The target is bacterial 50S ribosomal protein L22: MTAKASHVLSSPRKTNLVLKSIVGKSATQTIKLLAILPKRAAEPITKLVKQAIGNAVSLHQASPDALIIDSAYATKGRTLKRAHIGGRGKTKPYERITSHLTLNLKSVVKSDTTKNTK

The starting design is a 91-residue minibinder: SYLRRFRRLKREAYRLGDYVAALDLDDDDEEDEERDRAIVAMLSLMSDLIGIFDEAERKAKEGIDAEEAEEIIRIIRRIFRKMRKYMRRLL

Modelled complex:
């Protein structure tokens, strides 16, 4: 039960700090935790978790309360070249690192996990 | 009432989370493993508190026993002490 987000404007290092803290935690607890954090840092991760929950509920009839973060990680994405516009019309080049986020959920509900024959 | 006390403690936990969020995670190019471990520990402790508060508030609404309520408060305050210890390293 996977969700992915591309080109998130947050560095992989910083994003991985949050993601490391949520692996093994309940998906619903994770959303509550992320709601405490500033929206700028937490919003992409919150959207990703909610997307993964929606996928699990829609495709596998999973209960949101039974979902656990199985894995979550960020990889380095494209570095965006930007210019900071300073006073007196001068520009200073700088870079913004982007990330590709991957999050997997698992269900702890005991069910028959039969492989699809198709 | 214990419900009021739990809600006050929950607001204190949110203030601690705000300090983590106020750390500038965007501009630091240098790795600091000790600082990183403290951030992860703070976030993990915050997640534990959220679960504890949910259960504590439920029990308080149902008429929680005073001995049980005080035990929960001791656990919460112990977690707060750990979080404040990590927060000093993040200054």
């Amino acid at each position: 039960m996977t969700a992915k987000a591309s080109h998130v404007l947050s560095s992989p290092r910083k994003t991985n700090l949050v993601l490391k803290s949520i692996v093994g935690k309940s998906a619903t607890q994770t959303i509550k935790l992320l709601a405490i954090l500033p929206k700028r840092a937490a919003e992409p991760i919150t959207k990703l978790v909610k997307q993964a929950i929606g996928n699990a509920v829609s495709l596998h009839q999973a209960s949101p309360d039974a979902l656990i973060i199985d894995s979550a990680y960020a990889t380095k994405g494209r570095t965006l070249k930007r210019a900071h516009i300073g006073g007196r019309g001068k520009t200073k080049p700088y870079e913004r690192i982007t990330s590709h986020l991957t999050l997997n959920l698992k269900s702890v509900v005991k069910s028959d996990t039969t492989k699809n024959t198709k | 009432s214990y419900l009021r006390r739990f809600r006050r403690l929950k607001r204190e936990a949110y203030r601690l989370g705000d300090y983590v969020a106020a750390l500038d995670l965007d501009d630091d190019d240098e790795e600091d493993e000790e600082r990183d471990r403290a951030i992860v520990a703070m976030l993990s402790l915050m997640s534990d508190l959220i679960g504890i508060f949910d259960e504590a508030e439920r029990k308080a609404k149902e008429g929680i026993d005073a001995e049980e309520a005080e035990e929960i408060i001791r656990i919460i305050r112990r977690i707060f002490r750990k979080m404040r210890k990590y927060m000093r390293r993040l200054l």

The site is a largely helical surface where the target's hydrophobic Leu17, Val18, Leu33 and Leu37 lie among positively charged side chains. The binder's second helix covers it with Val40, Leu43, Met46 and Ile50, while Asp36, Asp48 and Asp54 form salt bridges to target Arg13, Lys25 and Lys32, respectively. Every structure and every effect on binding here is computed, not measured. Each variant is compared with the parent sequence, the best design up to that point.

Does the Asp26→Gln/Ile50→Trp variant lose or gain predicted affinity relative to the parent sequence?

Prediction: It loses a great deal. In the parent, binder loop residue Asp26 pairs with target Arg40, and Ile50 in helix 2 rests against target Lys32 and Leu33. The variant cannot be placed reliably on the target. The lost charge, the bulky tryptophan or both could be responsible.

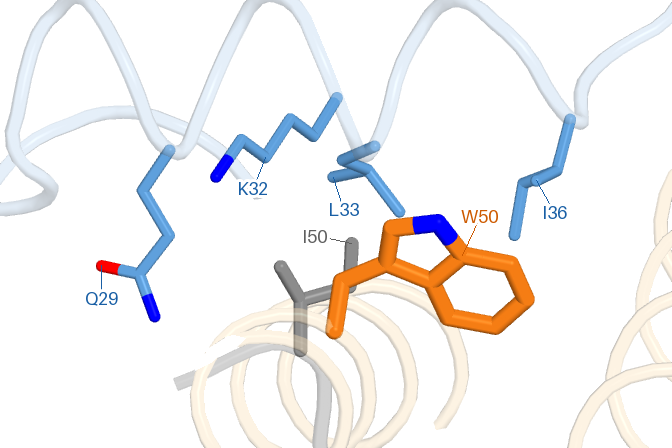
Ile50→Trp, with the old side chain gray, the new one orange, and target Gln29, Lys32, Leu33 and Ile36 blue. Only one of the repeated predictions is pictured each time, with dashes for its possible hydrogen bonds; the text follows the consensus of the predictions, so the two can differ.

How does Glu30→Phe/Asp32→Gly stack up against the parent on modelled binding?

Prediction: Roughly level. Both binder loop positions start with little target contact. Phe30 settles against target Lys14 and Leu17 and makes a backbone hydrogen bond with Arg13, but binder Asp26 loses its own to target Lys14. The changes may cancel, and the parent stays.

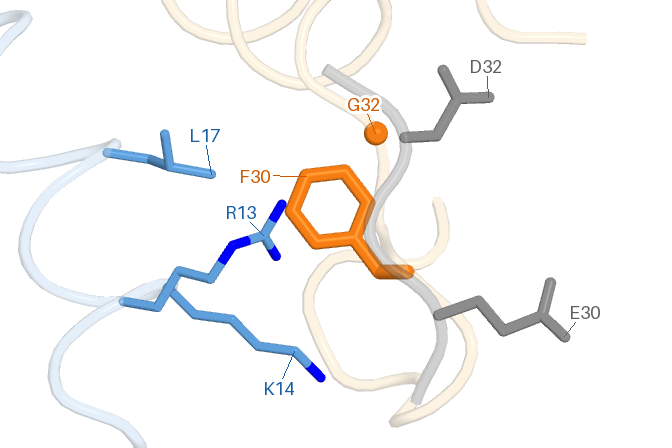
Glu30→Phe/Asp32→Gly near target Arg13, Lys14 and Leu17, with the old binder laid onto the new pose.

Is Leu25→Gln/Ser47→Glu expected to improve binding, or is it a liability?

Prediction: It's a serious liability. Binder Leu25 in helix 1 makes a backbone hydrogen bond with target Lys14, and Ser47 in helix 2 touches target Lys25. Glutamate beside lysine sounds attractive, yet no dependable pose emerges, so contacts cannot show which substitution hurts.

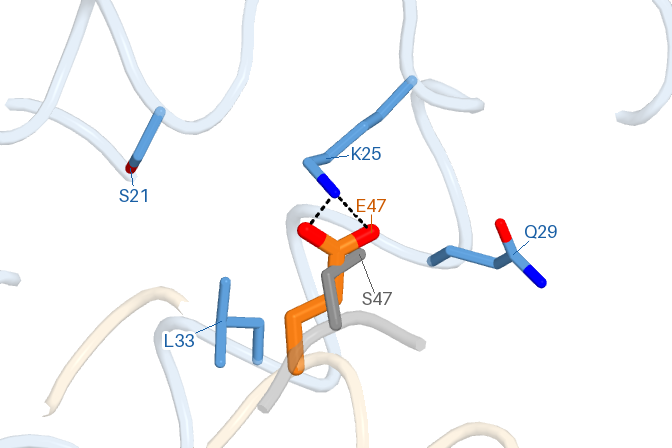
Ser47→Glu beside target Ser21, Lys25, Gln29 and Leu33.

Does predicted affinity rise or fall with Leu25→Phe/Asp54→Gln?

Prediction: Neither, to speak of. Binder Phe25 keeps the backbone bond and reaches target Pro38 and Ala41, while Gln54 in helix 2 gives up the salt bridge to target Lys32. Added packing may offset the lost charge pair. Neither substitution is kept.

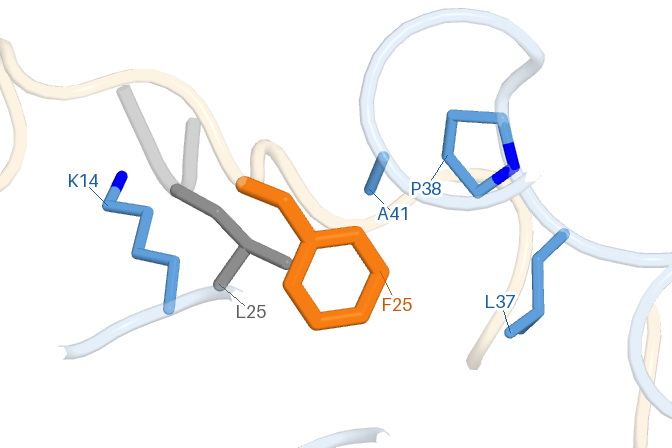
Leu25→Phe with target Lys14, Leu37, Pro38 and Ala41.

Where does Tyr14→Thr/Ile50→Glu stand against the parent on computed binding?

Prediction: Far behind it. Binder Tyr14 in helix 1 has no steady target contact in the parent, so suspicion falls on position 50, where a charge would sit against target Leu33. That remains an inference, since the variant has no trustworthy pose.

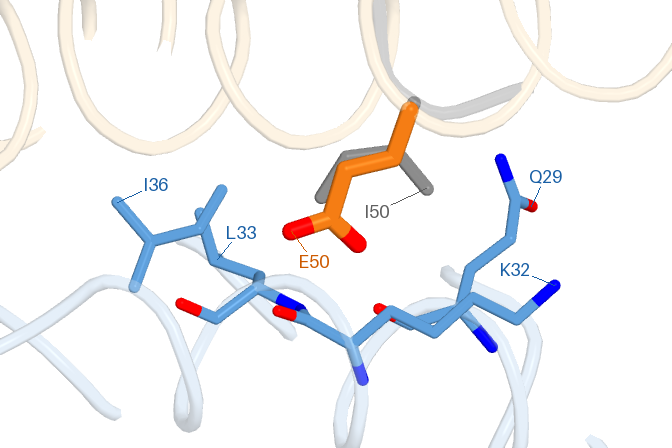
Ile50→Glu near target Gln29, Lys32, Leu33 and Ile36, with the variant laid onto the parent's pose.

Does Ser44→Gly/Ile50→Thr help or hinder modelled binding?

Prediction: It hinders it. Glycine removes the helix 2 hydroxyl that hydrogen-bonds to target Lys25 and may loosen the helix. Threonine is branched like isoleucine but offers target Leu33 less hydrophobic surface. Either could matter, and the binder's placement is uncertain.

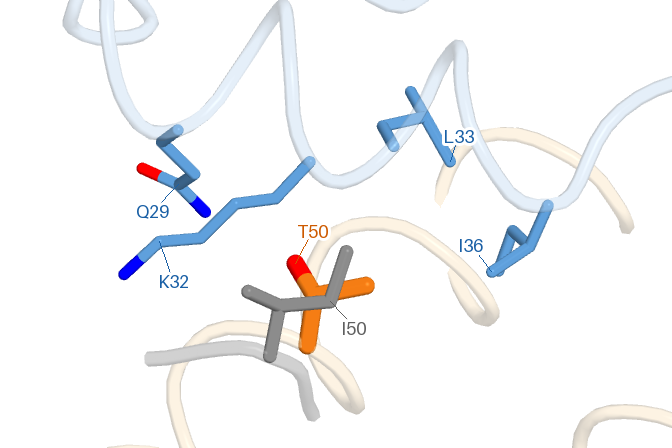
Ile50→Thr facing target Gln29, Lys32, Leu33 and Ile36.

Is Asp26→Glu/Asp36→Tyr predicted to lose or gain affinity?

Prediction: It loses affinity. Binder position 26 keeps its charge on a longer side chain, whereas tyrosine at 36 cannot replace the salt bridge to target Arg13. The latter looks the likelier cause, though there is no reliable pose to check.

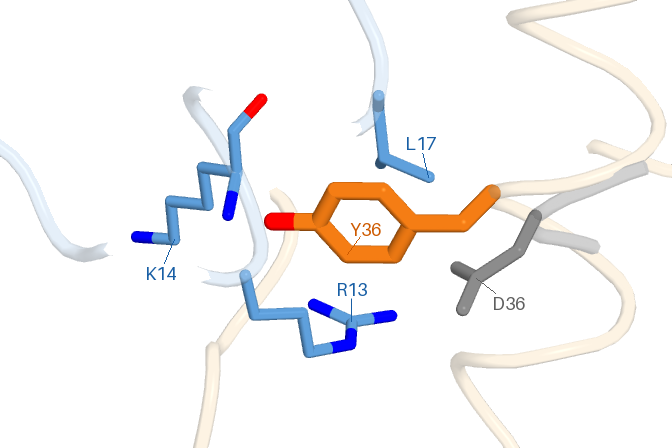
Asp36→Tyr near target Arg13, Lys14 and Leu17, with the variant laid onto the parent's pose.

How does Val40→Ile/Ser47→Val compare with the parent on predicted binding?

Prediction: Ahead of it. In helix 2, Ile40 meets target Leu17, Lys20 and Ser21, just as valine does. Val47 keeps serine's contact with target Lys25 and extends to Gln29 and Leu33. Slightly larger nonpolar side chains plausibly fill the interface better, though their separate shares are unknown. Both join the parent sequence.

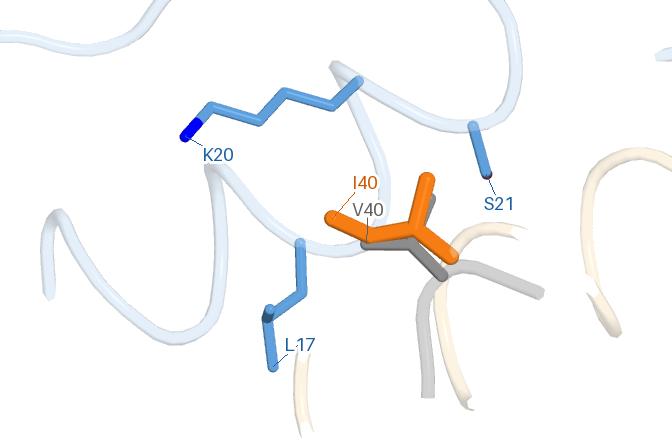
Val40→Ile against target Leu17, Lys20 and Ser21.

Is Glu31→Gln/Gly51→Gln an asset or a liability for computed binding?

Prediction: It's a liability. Binder loop residue 31 still touches target Arg13, Gln51 in helix 2 makes fuller contact with target Gln29, and binder Asp54 gains a hydrogen bond there. These contacts don't explain the decline, though removing a negative charge near Arg13 might.

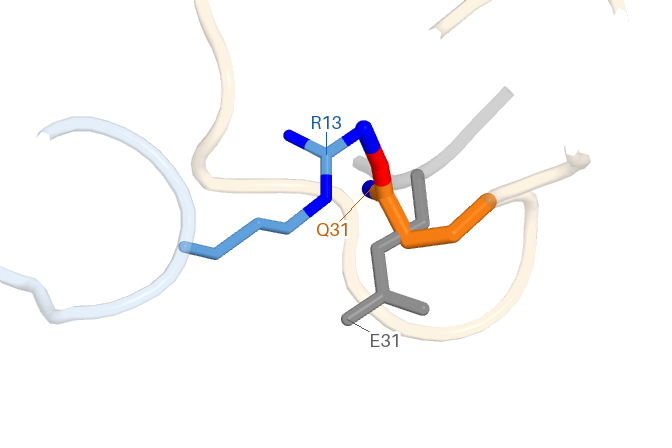
Glu31→Gln next to target Arg13.

Does Ala21→Lys/Asp36→Phe raise or lower the expected affinity?

Prediction: It lowers it sharply. Binder Ala21 in helix 1 nestles against target Leu37 and Pro38, a nonpolar spot that probably suits lysine poorly. Phe36 also removes the charge that pairs with target Arg13. The variant finds no convincing pose.

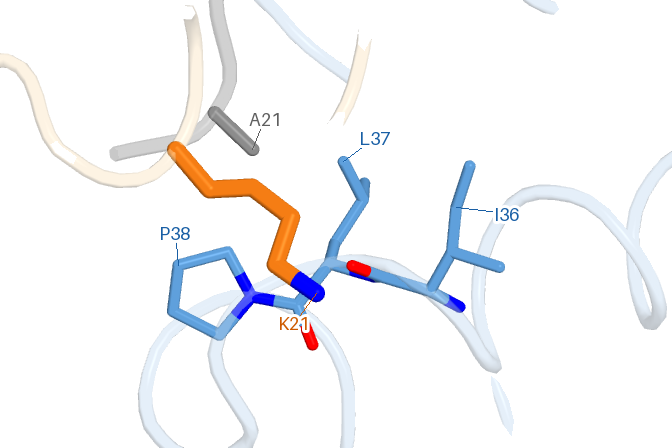
Ala21→Lys near target Ile36, Leu37 and Pro38, with the variant laid onto the parent's pose.

How does Ala21→Val/Asp24→Leu measure up to the parent on modelled binding?

Prediction: It comes out ahead. Binder Val21 keeps the contacts with target Leu37 and Pro38. Nearby in helix 1, Asp24 only grazes target Arg13 and Leu17, whereas leucine lies against Leu17. This face of the helix seems to favor hydrophobic side chains, and both substitutions are carried forward.

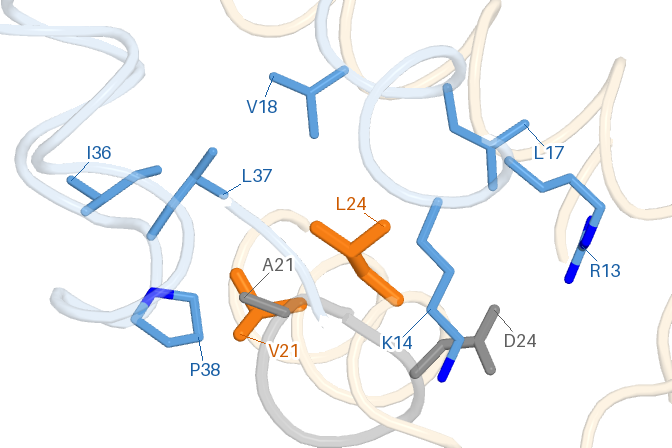
Ala21→Val/Asp24→Leu with target residues including Arg13, Leu17, Leu37 and Pro38.

Is Leu25→Glu/Leu43→Tyr predicted to improve binding or harm it?

Prediction: It harms it badly. Binder position 25 touches target Pro38 either way. At binder position 43, tyrosine keeps target Ser21 but trades Val18 for Leu37. A large ring with a polar tip may fit poorly in the middle of the site, and a new salt bridge from binder Asp27 to target Arg13 does not rescue the variant.

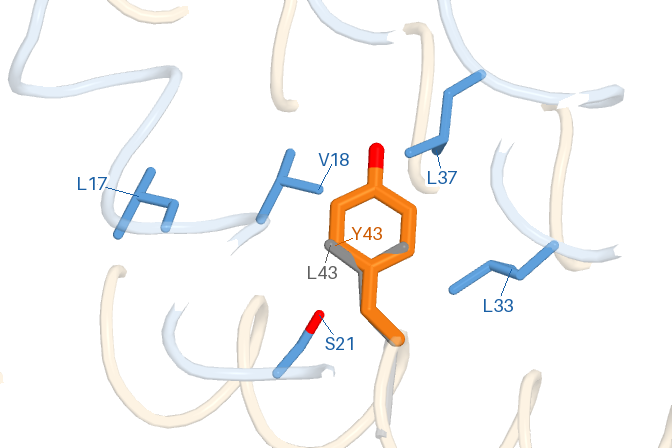
Leu43→Tyr among target Leu17, Val18, Ser21, Leu33 and Leu37.

Does Leu23→Ala/Leu25→Glu lose or gain computed affinity?

Prediction: It gains affinity. In helix 1, position 23 goes from no steady contact to brushing target Lys14, and position 25 stays on target Pro38. The larger change is at binder Leu24, which leaves target Leu17 for Leu37 and Pro38 and gains a backbone hydrogen bond with Lys14. That repositioning may explain the gain. Both substitutions are kept, and because Glu25 is tolerated here, Tyr43 becomes the probable culprit in the previous variant.

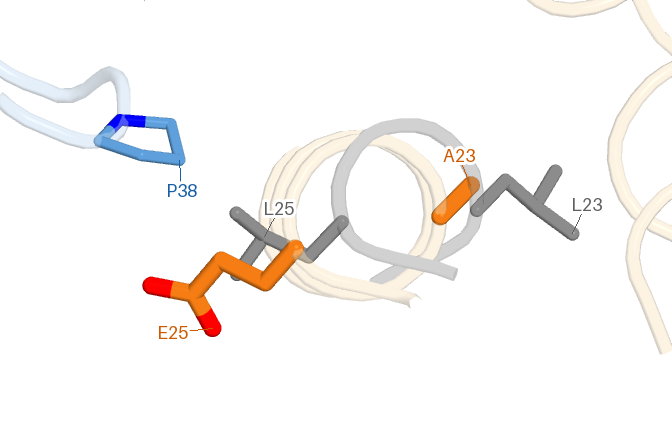
Leu23→Ala/Leu25→Glu with target Pro38.

How does Ala23→Tyr/Val47→Ser fare against the parent on predicted binding?

Prediction: It falls behind. Binder Tyr23 gains a backbone hydrogen bond with target Lys14 as Leu24 loses its own. Ser47 retains target Lys25 but lets go of Gln29 and Leu33. This supports a role for valine's packing, although the tyrosine may contribute to the loss.

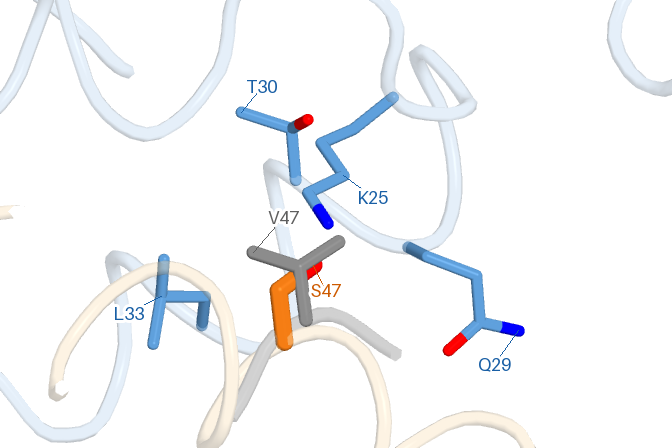
Val47→Ser beside target Lys25, Gln29, Thr30 and Leu33.

Does Tyr14→Lys/Glu30→Ile improve modelled binding, or is it a liability?

Prediction: Neither; it's about neutral. Binder Tyr14 now rests on target Ile36, a contact that lysine drops, while loop position 30 only skims target Arg13 with either side chain. Both positions appear peripheral, and the parent is unchanged.

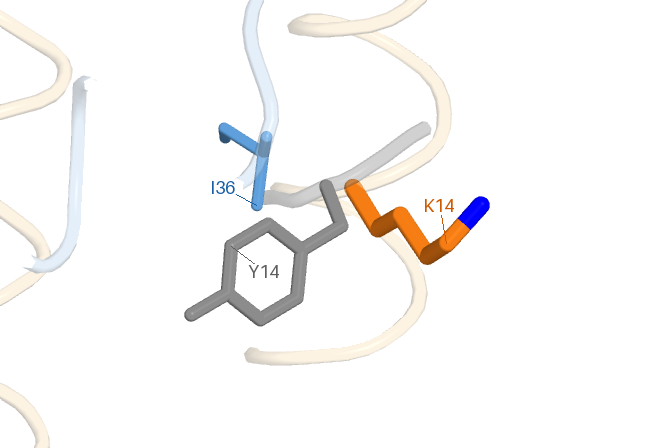
Binder Tyr14→Lys near target Ile36.

Does expected affinity go up or down with Leu24→Arg/Asp27→Glu?

Prediction: Down, by a wide margin. Binder Arg24 hydrogen-bonds to the backbone of target Lys14 and still meets Val18, but loses leucine's contacts with Leu37 and Pro38. Binder loop position 27 stays marginal. Lost packing and an added positive charge beside a basic surface are the likely causes.

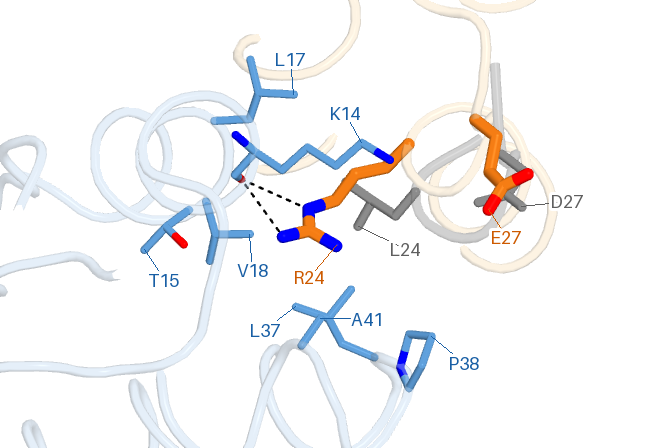
Leu24→Arg/Asp27→Glu with target residues including Lys14, Val18, Leu37 and Pro38.

The best design overall carries Ala21→Val/Leu23→Ala/Asp24→Leu/Leu25→Glu/Val40→Ile/Ser47→Val. Its interface is modelled with confidence, and its predicted binding is far better than the starting design's.

Its sequence is: SYLRRFRRLKREAYRLGDYVVAALEDDDDEEDEERDRAIIAMLSLMVDLIGIFDEAERKAKEGIDAEEAEEIIRIIRRIFRKMRKYMRRLL

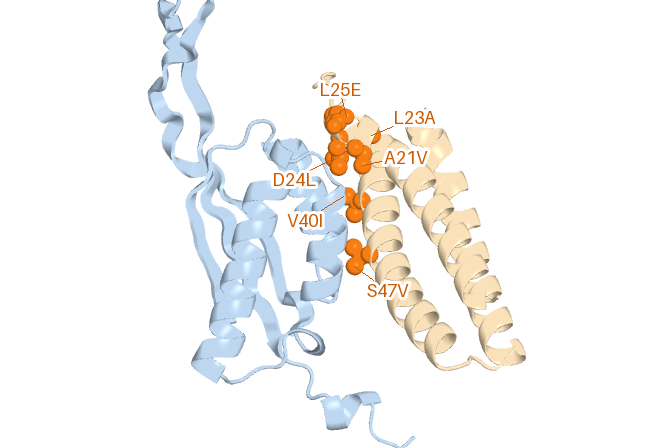
The final complex, with the target pale blue, the binder pale orange and the side chains that differ from the start as orange spheres.

What does this target want from a binder? The predictions favor moderately sized hydrophobic side chains across the center. On helix 2, Ile40 and Leu43 cover the area around target Leu17, Val18 and Ser21, while Met46, Val47 and Ile50 surround target Leu33. On helix 1, Val21 and Leu24 cover target Leu37 and Pro38.

Around that center, they favor keeping acidic Asp36 opposite target Arg13, with Ser44 and Asp48 as polar partners for target Lys25. Binder positions 25, 30 and 54 appear more forgiving.

Since substitutions come in pairs, the warnings are inferences. The predictions disfavor positive charge at binder positions 21 and 24, aromatic rings at 36, 43 and 50, and polar or acidic side chains at 47 and 50. Extra contacts at the edges do not reliably help, and the predicted gains accompany fuller aliphatic packing on the target's hydrophobic patch.